Interviewer: The target is a glycosyltransferase from Pseudomonadota: ANWGGTVHHGLPEQLHVPLQMERTYLAFLGRITAVKRVDAAIRIAQQCNIPIKIAAKIDAIDRAYFEHHIRPLFDSPLVDYVGEIDEHEKTAFLSGALALLFPIDWPEPFGLVMIEAMACGTPVIAFPFGSVREVVEDGVTGFIVENEAQAVAAVHKFDQLTDLRIREQLDKRFTAR

The starting minibinder is: NNSVRYTRKMLAGFMLEISFAGLSILELIEEGGPDLDELEELVEEFEERVAIFKEMLKVYRRQIEEENQ

Predicted structure:
């Protein structure tokens, strides 16, 4: 199925990005657990020198992991932990992102967050585990990469393309309609 | 499912998640919480992770046995 690109009676508004909502950060959306690899997302953002916003739940069962391994990473000026967000906040969060980072190196059986990002017009950068190859169309809705270095390269491609798309949208508004 | 394959790295990574779950429970107890109902819920979450790891081991064993044929 074509979740993010289909123009049907429910999905086109999820693809709209107001021109005031620039795409300015990388996004991580999920839970802070060892297998979800927010640490990898942060490293990718740091190597790109692009801000990352982290919308994530920290359950009591995972508090030690957060406190001992992840909290120190939040000291970086590029990292903005926005906390847990609800469904109303999710569209704006994903729509403001240059890309969703999905650096899970685990066979995730279902990745709803990837579908949600693509519905907002946000490309996904992911490792090839679990459902990723079924959800992401490499080179079209995102990039399927083998490691963090390739993820950094993929972000540079999206960053450059996003700038061009912003300029094209502005031109269309002033010249065509 | 026969399409799922695990590596030793994946086994270690998930065991790390279990280990930190145990540490979380320990630290919460030492801090004077949680209440008994909350503690029982945390133990259930811990057990669920252990059960997942046991299934991963069954899959991994079959995987190794097939590779050695």
């Amino acid at each position: 199925a074509n979740w993010g690109g289909t123009v049907h009676h429910g999905l086109p508004e999820q693809l709209h990005v107001p021109l005031q909502m620039e795409r300015t950060y990388l996004a991580f959306l999920g839970r802070i657990t060892a297998v979800k690899r927010v640490d990898a997302a942060i490293r990718i953002a740091q190597q790109c020198n692009i801000p990352i916003k982290i919308a994530a739940k920290i359950d009591a069962i995972d508090r030690a992991y957060f406190e001992h391994h992840i909290r120190p990473l939040f000291d970086s000026p590029l990292v903005d932990y926005v906390g847990e967000i609800d469904e109303h906040e999710k569209t704006a969060f994903l729509s403001g992102a240059l890309a969703l980072l999905f650096p899970i190196d685990w066979p995730e059986p279902f990745g709803l967050v990837m579908i949600e990002a693509m519905a907002c017009g946000t490309p996904v950068i992911a490792f090839p585990f679990g459902s990723v190859r079924e959800v992401v169309e490499d080179g079209v809705t995102g990039f399927i990469v083998e490691n963090e270095a390739q993820a950094v390269a993929a972000v540079h491609k999206f960053d450059q393309l996003t700038d061009l798309r912003i300029r094209e949208q502005l031109d269309k508004r002033f010249t065509a309609r | 499912n026969n399409s799922v394959r695990y590596t030793r790295k994946m086994l270690a990574g998930f065991m790390l998640e279990i280990s930190f779950a145990g540490l979380s429970i320990l630290e919460l107890i030492e801090e004077g919480g949680p209440d008994l109902d909350e503690l029982e819920e945390l133990v259930e979450e811990f057990e669920e992770r252990v059960a997942i790891f046991k299934e991963m081991l069954k899959v991994y064993r079959r995987q190794i046995e097939e590779e050695n044929q």

All structures and binding effects discussed here are computed, not observed.

Does changing binder phenylalanine 20 to lysine and arginine 49 to histidine strengthen binding?

Designer: No, predicted binding weakens greatly, so the starting design remains the parent, our best so far. Its Phe20 rests against target Ala64, Tyr65, His68 and His69, and its Arg49 pairs with target Asp62. The variant cannot be placed reliably, so its contacts are unknown.

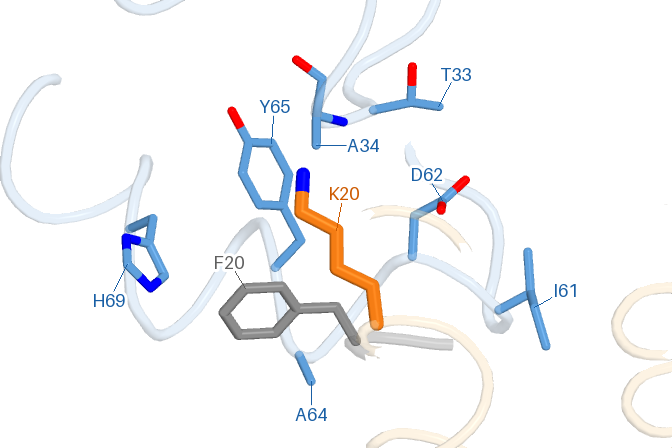
Phenylalanine 20 to lysine, overlaid on the parent's pose near target Tyr65 and His69, with the old side chain gray, the new orange and target residues blue. Dashes in these pictures mark polar contacts in a single prediction; the text counts only contacts that most of the models share.

Interviewer: With methionine 10 to glutamine and glutamate 45 to glutamine, is binding tighter or looser?

Designer: Tighter, by prediction, making this the parent. Binder position 10 trades packing against target Pro107 and Phe129 for a hydrogen bond to the Asp105 backbone, while position 45 still touches target Ile61. The new bond may help, though neither substitution is tested alone.

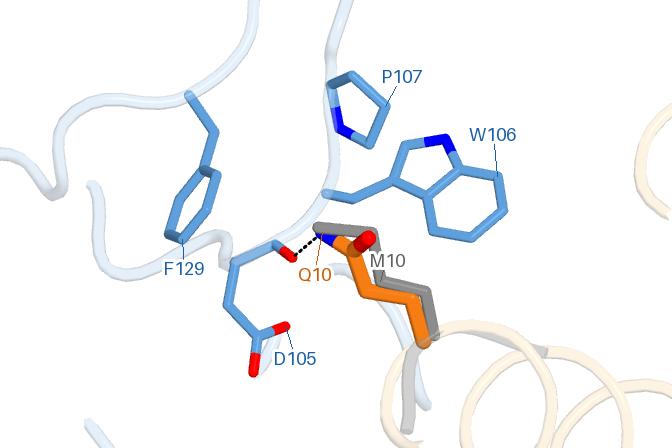
Methionine 10 to glutamine, beside target Asp105, Pro107 and Phe129.

Interviewer: Pick the word for tyrosine 6 to histidine with arginine 49 to tyrosine: stronger or weaker?

Designer: Weaker, as modelled. Binder position 6 leaves target Trp106 and Pro107 for Phe129. That may outweigh any benefit of removing the binder's positive charge near target Arg31.

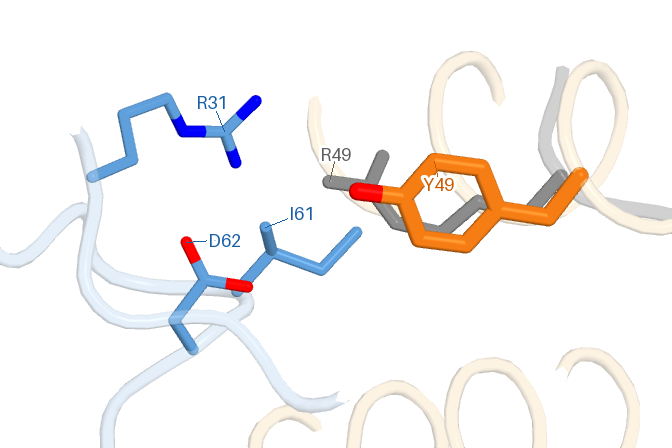
Arginine 49 to tyrosine, near target Arg31, Ile61 and Asp62.

Interviewer: True or false: glutamate 27 to leucine with leucine 28 to glutamine costs binding.

Designer: True, and the predicted loss is large. Binder Leu27 touches target Ala64 but cannot keep glutamate's hydrogen bond to His68, and binder Gln28 loses leucine's contact with target Arg63.

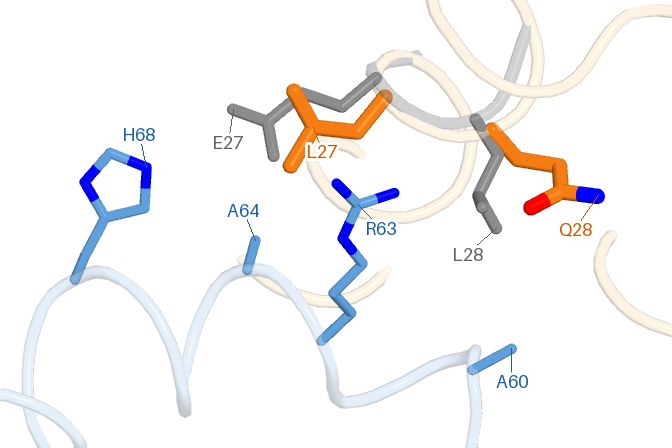
Glutamate 27 to leucine and leucine 28 to glutamine, near target Arg63 and His68.

Interviewer: Does returning glutamine 10 to methionine, with leucine 28 to alanine, improve binding?

Designer: No, computed binding weakens. Binder Met10 regains its earlier packing but gives up the bond to target Asp105, and alanine seems too short to reach target Arg63.

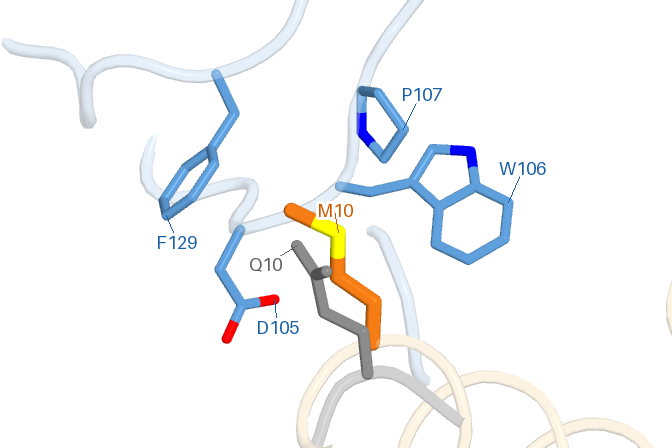
Glutamine 10 to methionine, beside target Asp105, Pro107 and Phe129.

Interviewer: Is the variant with lysine 9 to aspartate and glutamate 17 to arginine tighter or looser than the parent?

Designer: Looser, in the prediction. The contacts don't explain it: binder Arg17 gains a hydrogen bond to target Thr33 and removes a like charge near Asp62, while binder position 9 has no lasting contact either way.

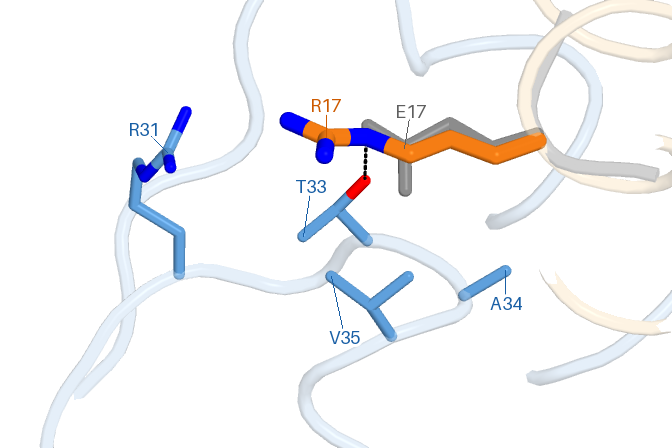
Glutamate 17 to arginine, near target Arg31, Thr33 and Val35.

Interviewer: Tyrosine 6 to glycine with serine 24 to aspartate: stronger or weaker?

Designer: Predicted to be far weaker, with no dependable placement. Binder Ser24 hydrogen-bonds to the backbone of target Ile61, Arg63 and Ala64, a snug site that may reject a larger, charged group. Glycine also removes the ring lying against target Trp106 and Pro107.

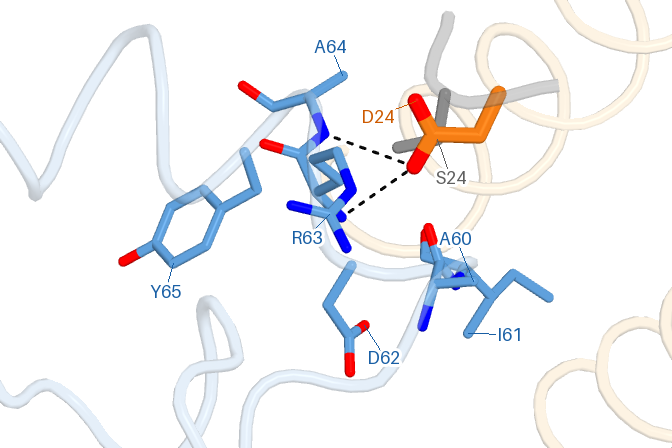
Serine 24 to aspartate, beside target Ile61, Arg63 and Ala64.

Interviewer: True or false: alanine 21 to valine with methionine 56 to serine sacrifices binding.

Designer: True, a steep drop is predicted. Binder Ser56 loses methionine's contact with target Trp106. Binder Val21 still meets target Ile61, but its bulk may displace the binder's second helix, which loses contacts with target Ala60 and Ile61.

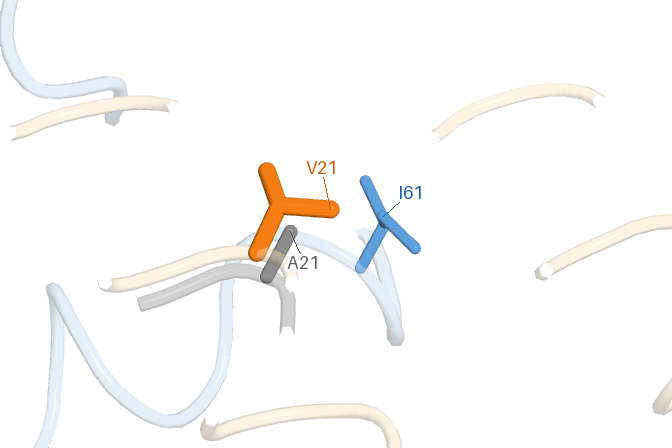
Alanine 21 to valine, beside target Ile61.

Interviewer: Does phenylalanine 20 to glycine with leucine 28 to phenylalanine bring stronger binding?

Designer: No, modelled binding falls. Binder Gly20 only grazes the target, giving up the ring's contacts with target Tyr65, His68 and His69. Binder Phe28 reaches target Ala60 as well as Arg63, apparently without compensating.

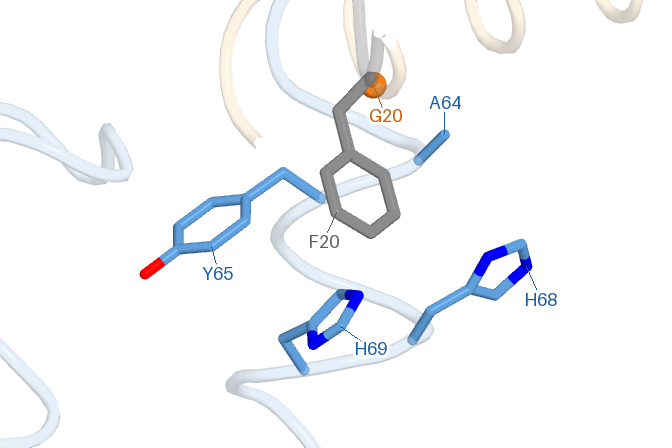
Phenylalanine 20 to glycine, near target Tyr65, His68 and His69.

Interviewer: Lysine 9 to arginine with glycine 13 to leucine: tighter or looser?

Designer: Tighter, as computed, and this becomes the parent. Where glycine hardly reached, binder Leu13 lies against target Ala34, Val35, Arg37 and Asp105. Binder position 9, previously unengaged, forms a salt bridge with target Asp105, despite nearby Arg37. Both added burial and charge pairing could contribute.

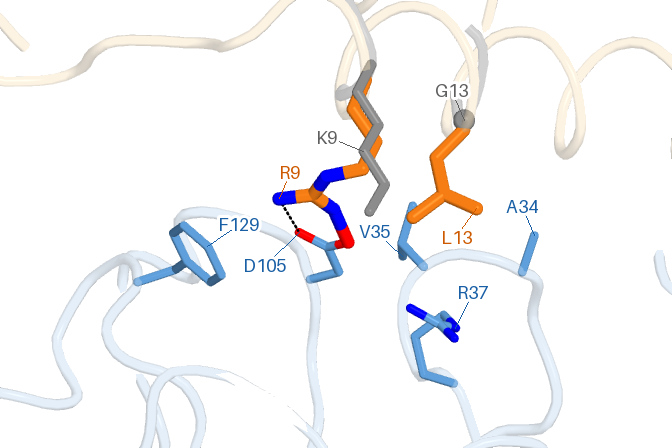
Glycine 13 to leucine and lysine 9 to arginine, near target Val35, Arg37 and Asp105.

Interviewer: Stronger or weaker for serine 24 to isoleucine with glutamate 27 to glutamine?

Designer: Much weaker, by prediction, and no reliable complex emerges. Isoleucine is bulkier and lacks the hydroxyl that bonds to the target backbone, while glutamine may alter the bond to target His68.

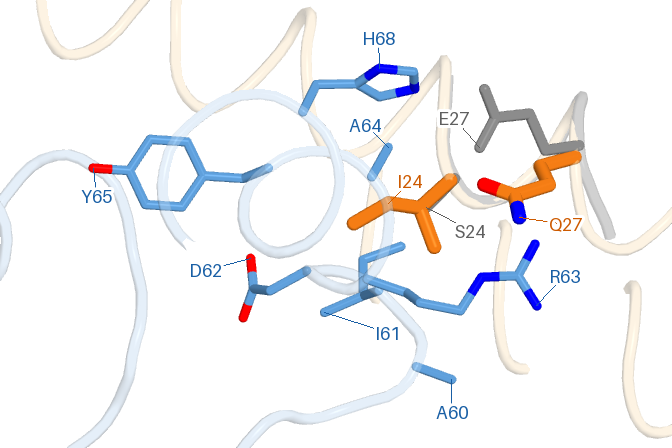
Serine 24 to isoleucine and glutamate 27 to glutamine, overlaid on the parent's pose near target Ile61, Ala64 and His68.

Interviewer: True or false: tyrosine 6 to leucine with arginine 49 to methionine loses binding.

Designer: True, predicted binding drops sharply. Binder Leu6 keeps target Pro107 but loses Trp106. Uncharged binder Met49 cannot maintain the salt bridge to target Asp62 and only brushes Ile61.

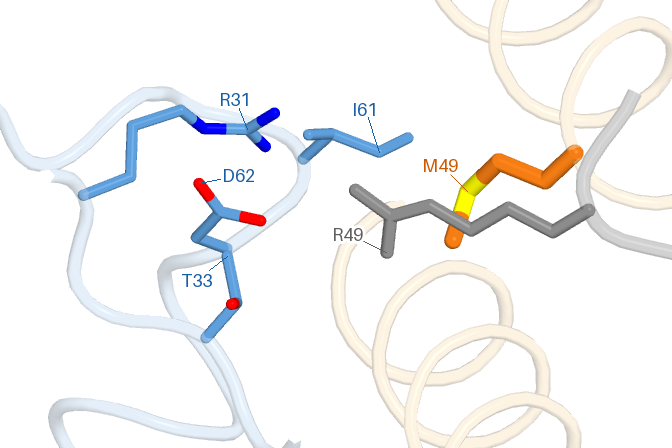
Arginine 49 to methionine, near target Ile61 and Asp62.

Interviewer: Does arginine 9 to tyrosine with glutamate 17 to leucine strengthen binding?

Designer: No, it is expected to weaken. Binder Tyr9 exchanges the salt bridge with target Asp105 for a hydrogen bond to Arg37. Binder Leu17 touches target Ala34 but loses the bond to the Val35 backbone. Both may be poor trades.

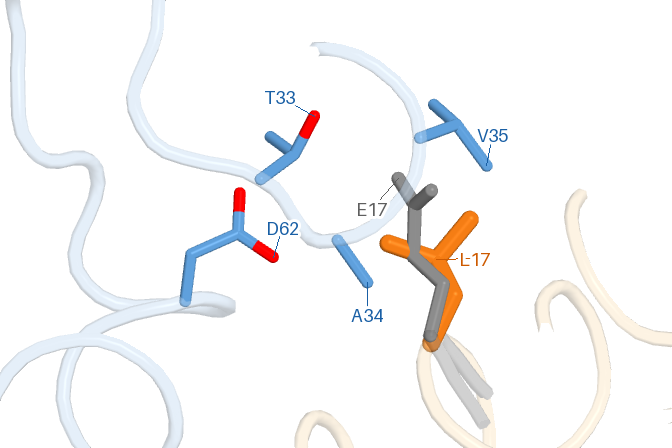
Glutamate 17 to leucine, near target Ala34 and Val35.

Interviewer: Relative to the parent, is phenylalanine 14 to leucine with serine 24 to asparagine tighter or looser?

Designer: Looser, as modelled. Binder Leu14 still meets target Trp106. Binder Asn24 makes a different set of hydrogen bonds, and its extra length may explain why neighbouring Ile25 and Leu28 lose target Ile61 and Arg63, respectively.

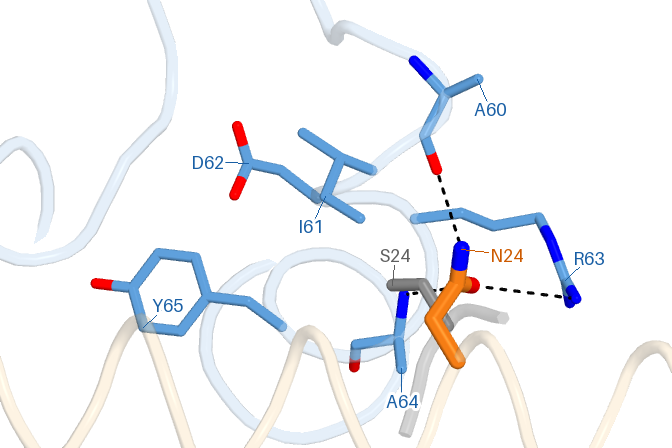
Serine 24 to asparagine, beside target Ala60, Arg63 and Ala64.

Interviewer: Which word fits valine 4 to isoleucine with serine 24 to glycine: stronger or weaker?

Designer: Weaker is the prediction. Binder position 4 keeps its contact with target Pro107, so the likelier cause is losing serine's hydrogen bonds to the target backbone.

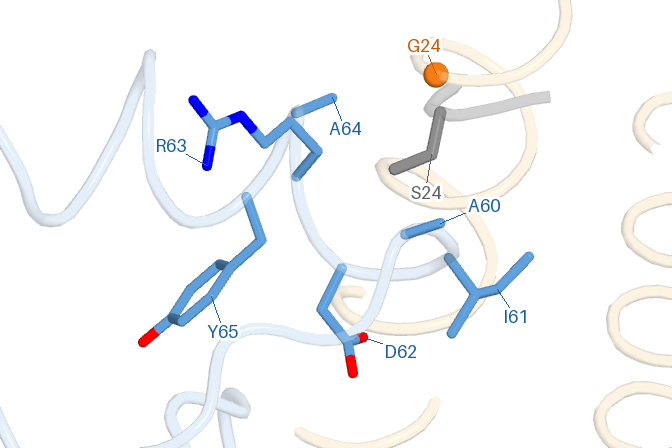
Serine 24 to glycine, beside target Ile61, Arg63 and Ala64.

Interviewer: True or false: glutamate 17 to tryptophan with phenylalanine 20 to methionine costs binding.

Designer: False; predicted binding improves, and both substitutions are kept. Binder Trp17 hydrogen-bonds to target Thr33, covers Ala34 and Val35, and removes a negative charge near Asp62. Arginine offered that bond and charge relief too, so tryptophan's broad, neutral surface may matter. Binder Met20 retains target Tyr65 and His69, and either substitution could drive the gain.

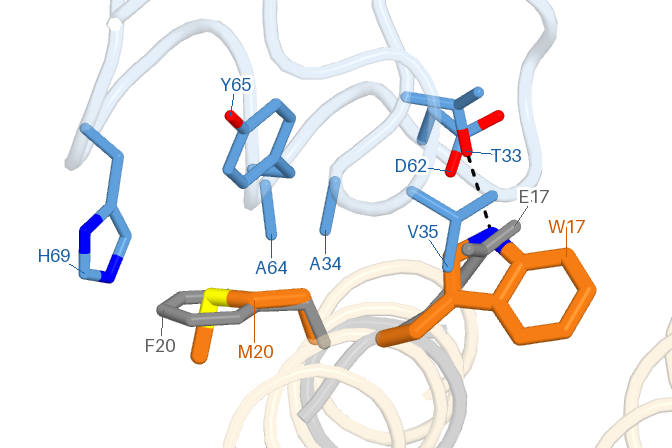
Phenylalanine 20 to methionine and glutamate 17 to tryptophan, near target Thr33, Val35, Tyr65 and His69.

Interviewer: Which design is best overall?

Designer: That last variant, predicted to bind far better than the start. It carries Arg9, Gln10, Leu13, Trp17, Met20 and Gln45: NNSVRYTRRQLALFMLWISMAGLSILELIEEGGPDLDELEELVEQFEERVAIFKEMLKVYRRQIEEENQ

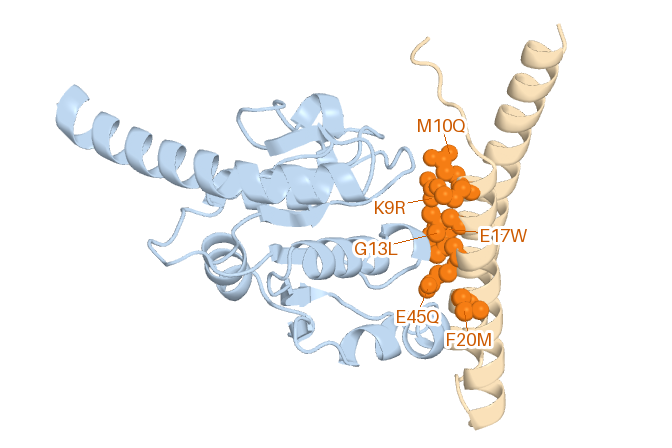
The final complex, with the target pale blue, the binder pale orange and side chains differing from the start as orange spheres.

Interviewer: What does this target want from a binder?

Designer: Substitutions come in pairs here, so individual preferences are inferences. On the binder's first helix, the predictions favor large, mostly nonpolar residues at 13 and 17 over target Ala34 and Val35, with a hydrogen-bond donor at 17. They favor Arg9 and Gln10 facing target Asp105, a substantial hydrophobic residue at 20 against target Tyr65 and His69, and serine's small hydroxyl at 24 against the target backbone.

They also favor keeping the binder's Tyr6 by target Pro107, Glu27 by target His68, Leu28 on target Arg63, and Arg49 paired with target Asp62. They argue against replacing binder Ser24, enlarging Ala21, or trimming away the side chains at 20 and 28.